# Shaping a minibinder against a NUDIX hydrolase

The target, a NUDIX hydrolase from Sphingomonadaceae: MQQVGALPYRIGPDGDVEVLLITSRGSGRWIIPKGNPIKGLKAHQVAAREAFEEAGISGNPSIRSLGRFYSVKQRAGQPEAETEITVYPLLVTEQFQDWPERPQRKRRWLSPIAASHLVEDAGLKRILQIFHLTVET

The starting binder, 66 residues long: LEEAYKKLLSKGYEKEARRVRLLMFIRSQIAAAEADDDGDEDNIASMKQIYEKYVAQIEAFLKRIQ

In silico complex, binder last:
């Protein structure tokens, strides 16, 4: 099972790099915006659409991904479901106060390192650490 | 940008040096988009505007600390 994710980033008010996380709808875990591929749209365009729908931001998605990670969802009485998520950085140019999933999602800007500590998925931690090394070191 | 990064670090301006690293990343994303036959011209132009704005801010900062 394959999905596309956005890693939204900006130069924050203090001049440092920040990334945006949102809460998952079910468990409330901190994740990045993500969704299924859409016929007729390139993957980075899908990432930008999901960032708007889920996190209320828009901007410039990168055509190159940072990498992929696997997310495993386990539900009582069901086999593990594994989803591969390809992550596209997205340079944020606008943040909206109202957006489609606002009632269901929290969002939070954090440094890449702080974000890596907050997310639970080991693969997503690695993506955030790679981003940190690429843009902060 | 590479010389700017080294100068800022050597003078202890760590936040500004990190901003230069991000600008290097943005520059590489612009180059990747320009190399792609299917590149989105409006997206590329938008990224360039942001890049140029922050490069100008770094240049102004370097001028002030001379």
């Amino acid at each position: 099972m394959q999905q596309v994710g956005a890693l939204p980033y900006r130069i924050g008010p203090d001049g440092d790099v920040e990334v945006l996380l949102i809460t998952s709808r079910g468990s409330g875990r901190w994740i990045i915006p993500k969704g299924n591929p859409i016929k007729g749209l390139k993957a980075h365009q899908v990432a930008a659409r999901e960032a708007f729908e889920e996190a209320g931001i828009s901007g410039n998605p990168s055509i190159r991904s940072l990498g992929r990670f696997y997310s495993v969802k386990q539900r009582a009485g069901q086999p593990e479901a594994e989803t591969e998520i390809t992550v596209y950085p997205l340079l944020v140019t606008e943040q909206f106060q109202d957006w489609p999933e606002r009632p269901q999602r929290k969002r939070r800007w954090l440094s890449p390192i702080a974000a890596s500590h907050l997310v639970e998925d080991a693969g997503l931690k690695r993506i955030l650490q790679i981003f940190h090394l690429t843009v902060e070191t | 940008l590479e010389e700017a990064y080294k100068k800022l670090l050597s003078k202890g301006y760590e936040k500004e040096a990190r901003r230069v690293r991000l600008l290097m990343f943005i520059r590489s994303q612009i180059a990747a988009a320009e190399a792609d036959d299917d590149g989105d011209e409006d997206n590329i132009a938008s990224m360039k505007q942001i890049y140029e704005k922050y490069v100008a801010q770094i240049e102004a900062f370097l001028k002030r600390i001379q």

The site centres on a hydrophobic patch that includes target Tyr9, Ile11, Val17, Pro89, Phe131 and Val135, covered by the binder's second helix. Target Asp16 lies to one side, and Lys42, Ser62 and Arg64 to the other. The binder's third helix meets target Asn60, Leu91 and Ile11.

All structures and outcomes here are computed predictions, not measurements. Each round alters the reference, meaning the best design so far.

## Round 1

After p.Ser46Thr and p.Met47Glu, does the binder bind more or less avidly?

Result: Far less avidly, by prediction. Both original third-helix residues touch target Asn60, Ser46 through a hydrogen bond. The variant cannot be placed reliably, so contacts offer no explanation, and neither replacement can be singled out.

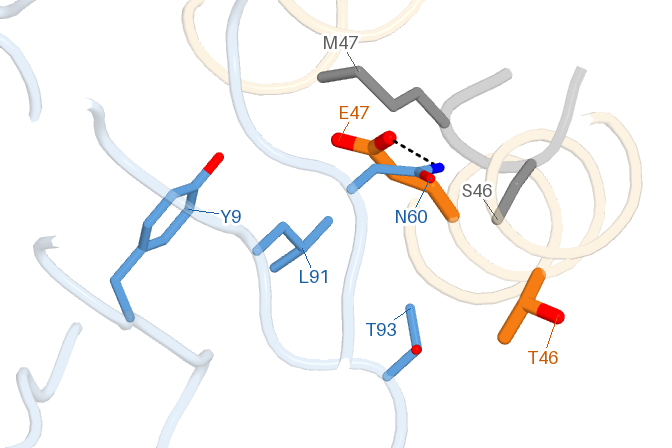
Replacements p.Ser46Thr and p.Met47Glu, old side chains gray and new orange, with target Tyr9, Asn60, Leu91 and Thr93 in blue. These views use one predicted model apiece and draw its polar contacts as dashes; the discussion ignores those that don't recur across predictions.

## Round 2

Should the p.Met47Lys variant bind worse than the reference?

Result: Yes, it is predicted to bind far worse. Binder Met47 rests against target Asn60; with lysine, no dependable arrangement emerges. Together with round 1, this suggests that the position tolerates charge poorly.

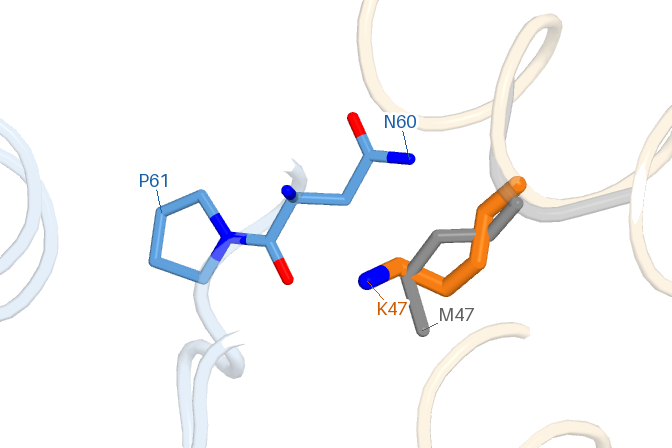
Replacement p.Met47Lys with target Asn60 and Pro61.

## Round 3

Which way, if any, does binding move with p.Asn43Ser?

Result: Upward: predicted binding improves. Serine keeps this third-helix position's hydrogen bond to target Asn60 without asparagine's packing contact. Perhaps the shorter side chain makes that bond more comfortably. Ser43 is carried forward.

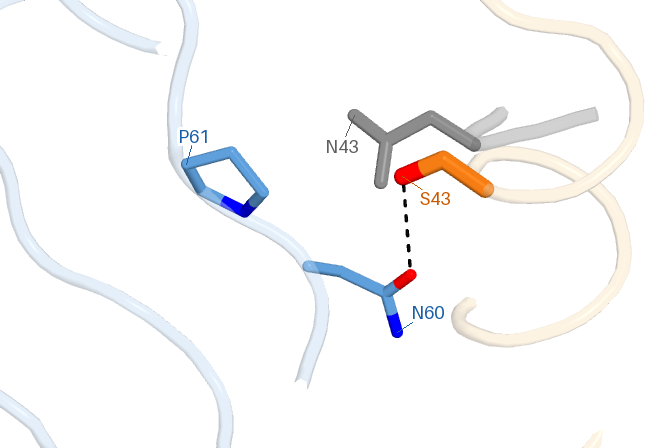
Replacement p.Asn43Ser with target Asn60 and Pro61.

## Round 4

Is the p.Phe25Tyr variant a stronger or weaker binder than the reference?

Result: Neither; it is modelled as about on par. From the second helix, tyrosine still touches target Tyr9, Thr134 and Val135 but loses Pro89 and Phe131. A similarly sized ring apparently suffices. Phe25 stays.

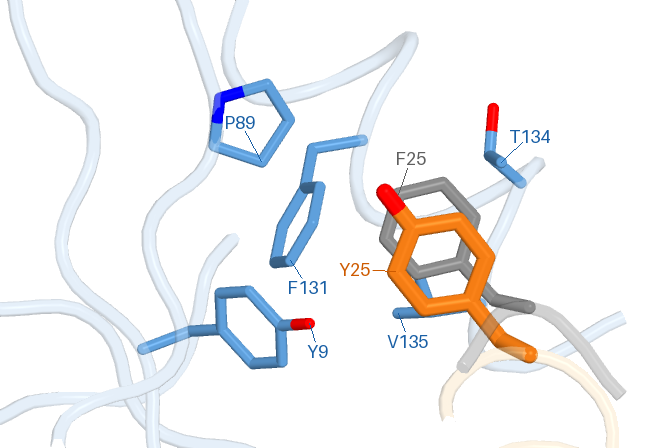
Replacement p.Phe25Tyr with target Tyr9, Pro89, Phe131, Thr134 and Val135.

## Round 5

Does the p.Leu22Ser variant lose affinity?

Result: Yes, predicted affinity falls sharply. Binder Leu22, in the second helix, nestles among target Tyr9, Ile11, Val17 and Val135. Serine retains Ile11 and hydrogen-bonds to the target's Gly15 backbone as the binder shifts. It is probably too small and polar to cover this patch.

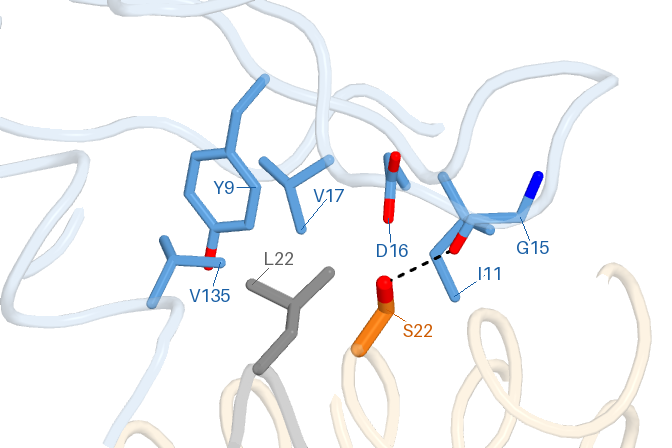
Replacement p.Leu22Ser with target Tyr9, Ile11, Gly15, Val17 and Val135.

## Round 6

After p.Gln29Asp and p.Asp36Ser, is the target bound more or less avidly?

Result: More avidly, the prediction suggests. Asp29, in the second helix, keeps glutamine's hydrogen bond to target Ser62 and adds a salt bridge to Arg64, which also gains a hydrogen bond from binder Ser28. In the binder's loop, Ser36 only grazes target Ile63, where aspartate rested. Charge pairing plausibly helps, but neither replacement is tested alone. Both are carried forward.

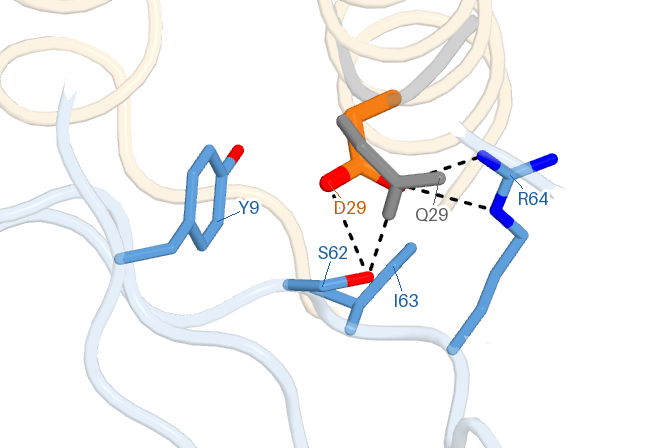
Replacement p.Gln29Asp with target Ser62, Ile63 and Arg64.

## Round 7

Should we expect p.Asp29Asn with p.Asp38Glu to bind worse than the reference?

Result: No, computed binding is about the same. Asn29 gives up the salt bridge but hydrogen-bonds to target Ser62 and Arg64, while loop residue Glu38 preserves the salt bridge to target Lys42. Neutral hydrogen bonding may therefore suffice at position 29. Neither replacement is kept.

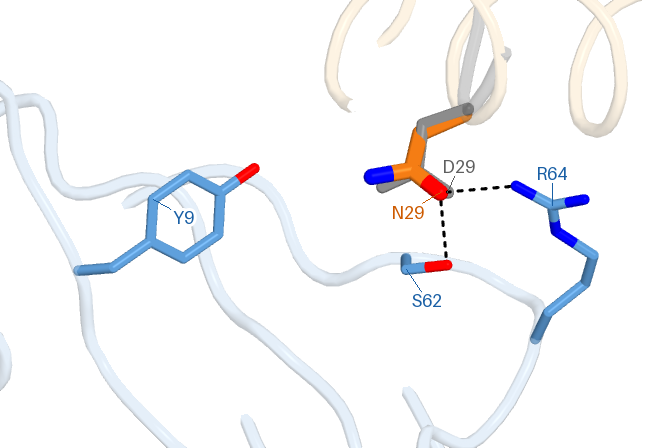
Replacement p.Asp29Asn with target Tyr9, Ser62 and Arg64.

## Round 8

For p.Tyr54His, what is the direction of any change in binding?

Result: Upward: modelled binding improves. Either ring, on the third helix, touches target Ile11, so the local contact does not explain the gain. Elsewhere, binder Tyr5 and Leu9 replace Arg21 against target Thr137, and binder Arg19 settles against target Gly15. His54 joins the reference.

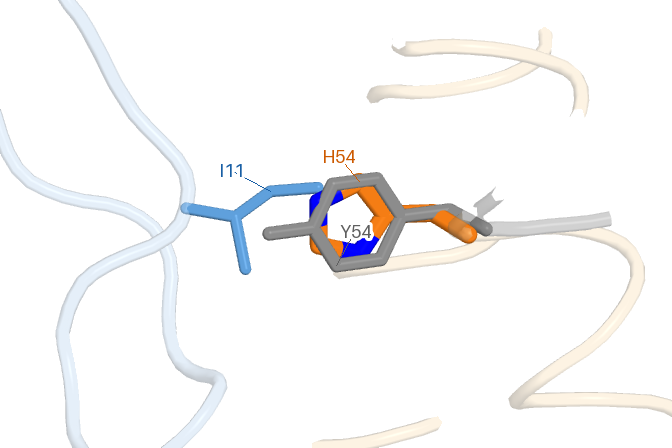
Replacement p.Tyr54His with target Ile11.

## Round 9

Do p.Lys15Ser and p.Leu22Val make a stronger or weaker binder?

Result: Weaker, by prediction. Binder Lys15, in the second helix, lies along target Asp14, Gly15 and Asp16 and bonds to the Asp14 backbone; serine only hydrogen-bonds to Asp16. Val22 keeps leucine's partners, though perhaps less snugly. Either shortening could be responsible.

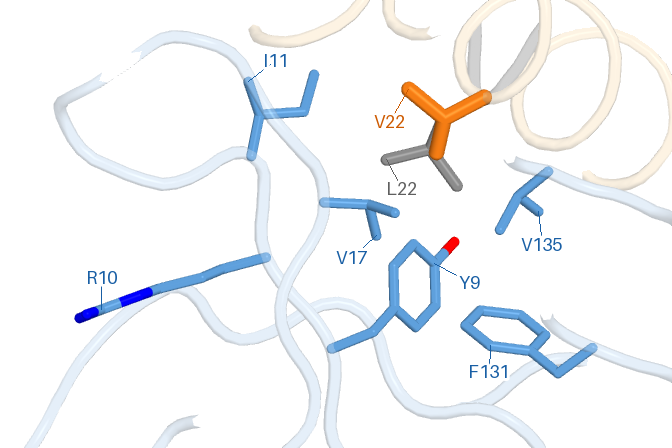
Replacement p.Leu22Val with target Tyr9, Ile11, Val17 and Val135.

## Round 10

Does p.Asp29Leu cost the binder affinity?

Result: Yes, predicted affinity is lost. Leucine still touches target Ser62, but can neither hydrogen-bond to it nor pair with Arg64. Since asparagine appears tolerated, the likely need here is polarity.

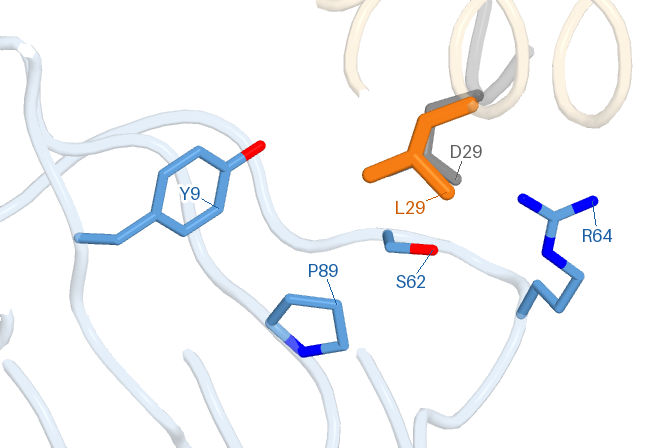
Replacement p.Asp29Leu with target Tyr9, Ser62, Arg64 and Pro89.

## Round 11

With p.Phe25Trp and p.Asp38Lys, does the binder hold on more or less avidly?

Result: Less avidly, as modelled. Trp25 gains target Arg64 and Val135 but loses Phe131. Lys38 remains against target Lys42, replacing a salt bridge with neighbouring positive charges. That reversal is a plausible cost, though the larger ring may also matter.

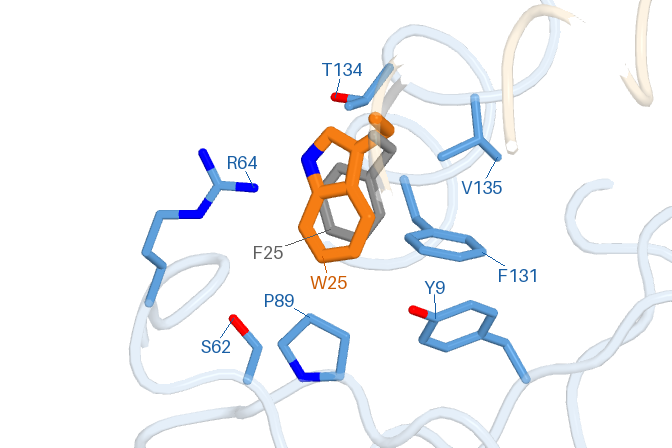
Replacement p.Phe25Trp with target Tyr9, Arg64, Pro89, Phe131 and Val135.

## Round 12

Should the variant carrying p.Asp38Trp and p.Ser43His bind worse than the reference?

Result: Yes, it is expected to bind much worse. Trp38 spreads across target Lys42, His44 and Ile63 but forfeits the salt bridge. His43 touches target Asn60 without serine's hydrogen bond. Added bulk seemingly cannot repay the lost polar interactions, although the two effects are not separated.

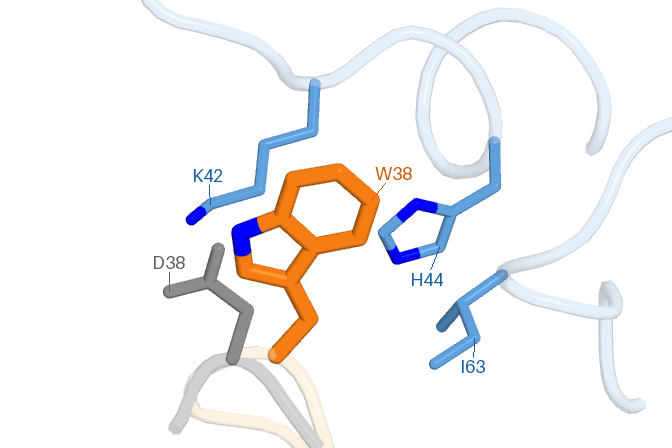
Replacement p.Asp38Trp with target Lys42, His44 and Ile63.

## Round 13

In which direction, if either, does p.Arg18Phe take binding?

Result: Downward: predicted binding deteriorates greatly. Arg18, in the second helix, forms a salt bridge with target Asp16. Phenylalanine instead meets target Val17, Pro112, Phe131 and His132, and binder Lys15 loses its bond to target Asp14. The charge pair probably anchors this end of the helix.

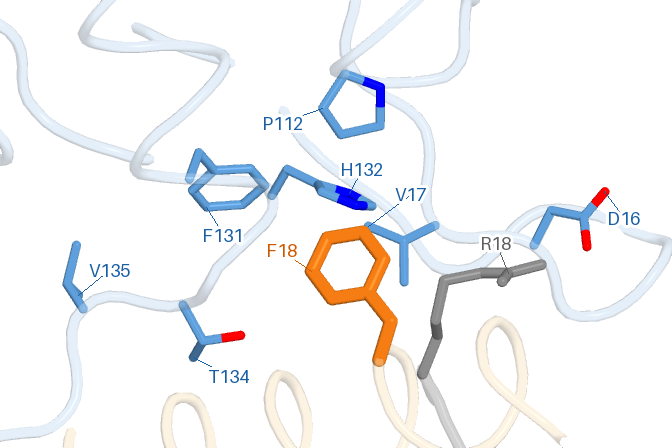
Replacement p.Arg18Phe with target Asp16, Val17, Pro112, Phe131 and His132.

## Round 14

Is the binder stronger or weaker with p.Ser43Tyr and p.Met47Gln?

Result: Much weaker, as computed. Tyr43 lies against target Asn60 and Pro61 but lacks serine's hydrogen bond, while Gln47 keeps methionine's contact with Asn60. Bulk at 43 or polarity at 47 could be responsible; both readings fit earlier rounds.

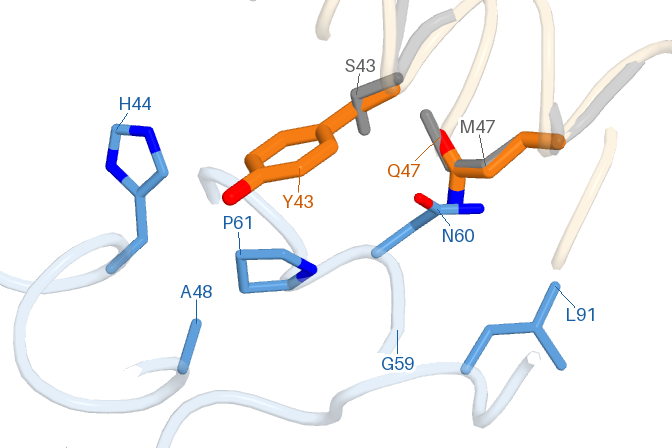
Replacements p.Ser43Tyr and p.Met47Gln with target Asn60, Pro61 and Leu91.

## Round 15

Does the p.Ala32Arg variant give up affinity?

Result: Yes, the predicted loss is large. Ala32, in the second helix, fits against target Ile63 and Arg64. Arginine keeps both contacts but brings positive charge close to Arg64, whose salt bridge with binder Asp29 disappears. Repulsion, perhaps with crowding, is the likely cause.

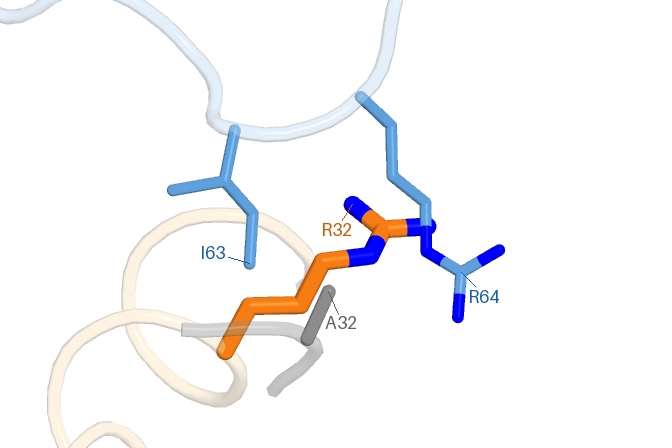
Replacement p.Ala32Arg with target Ile63 and Arg64.

## Round 16

After p.Lys15Ile and p.Ala32Gly, is binding more or less avid?

Result: Less avid, by prediction. Ile15 touches target Gly15 and Asp16 but loses the bond to Asp14. Gly32 loses target Arg64 and scarcely reaches Ile63; glycine also tends to destabilize helices. Either replacement could contribute.

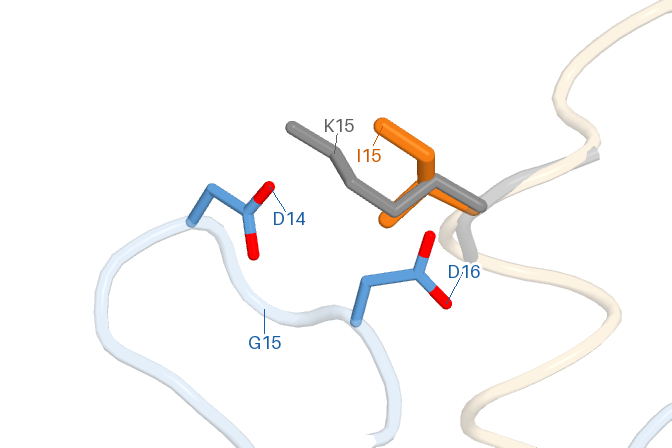
Replacement p.Lys15Ile with target Asp14, Gly15 and Asp16.

## Round 17

Is affinity lost with p.Lys15Glu and p.Leu22Glu?

Result: Yes, predicted affinity drops steeply. The variant's placement is too uncertain to assign contacts. Judging from the reference, Glu15 would face acidic target Asp14 and Asp16, while Glu22 would put charge into the hydrophobic patch. Both are plausibly unfavorable.

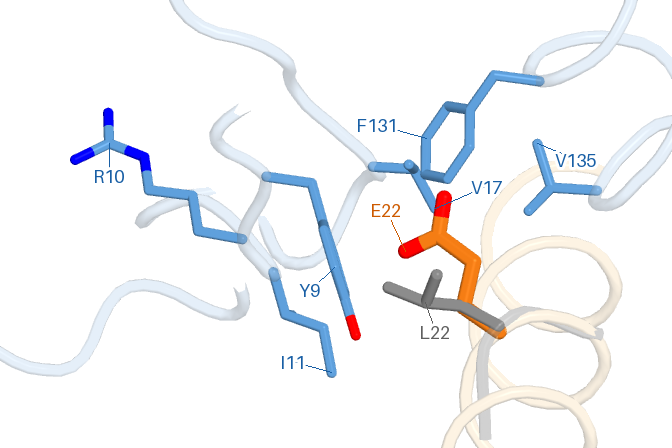
Replacement p.Leu22Glu, laid onto the earlier design's pose, with target Tyr9, Ile11, Val17 and Val135.

## What this target wants

The best design overall: LEEAYKKLLSKGYEKEARRVRLLMFIRSDIAAAEASDDGDEDSIASMKQIYEKHVAQIEAFLKRIQ

It carries p.Gln29Asp, p.Asp36Ser, p.Asn43Ser and p.Tyr54His. Its interface is confidently modelled, and it is predicted to bind far better than the starting design.

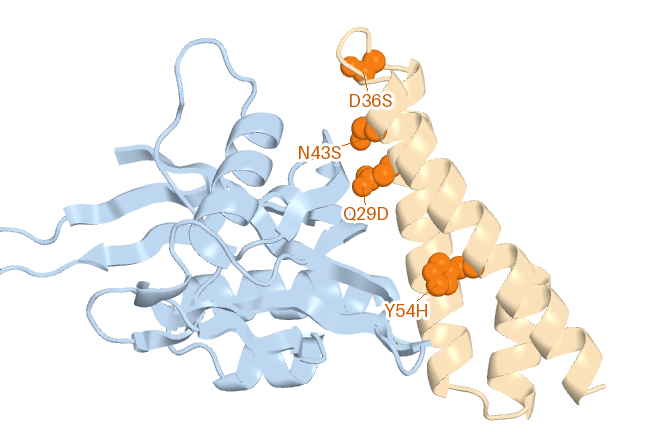
The final complex, target pale blue and binder pale orange, with side chains that differ from the start as orange spheres.

At the centre, the predictions favor hydrophobic cover: leucine at binder position 22 and phenylalanine or tyrosine at 25. Around it, they favor complementary polar groups: Arg18 and probably Lys15 by the target's Asp14–Asp16 stretch, aspartate or asparagine at 29 facing target Ser62 and Arg64, and probably an acid at 38 for target Lys42. Alanine suits position 32, beside target Ile63 and Arg64.

On the third helix, they favor a small hydrogen-bonding serine at 43 and methionine at 47, both against target Asn60, with histidine at 54 against target Ile11.

They argue against serine at 22, hydrophobic replacements for the polar residues at 18 and 29, and positive charge at 32 or 47. Bulky rings at 43 and loss of the acid at 38 also look unfavorable, though that evidence comes only from paired replacements.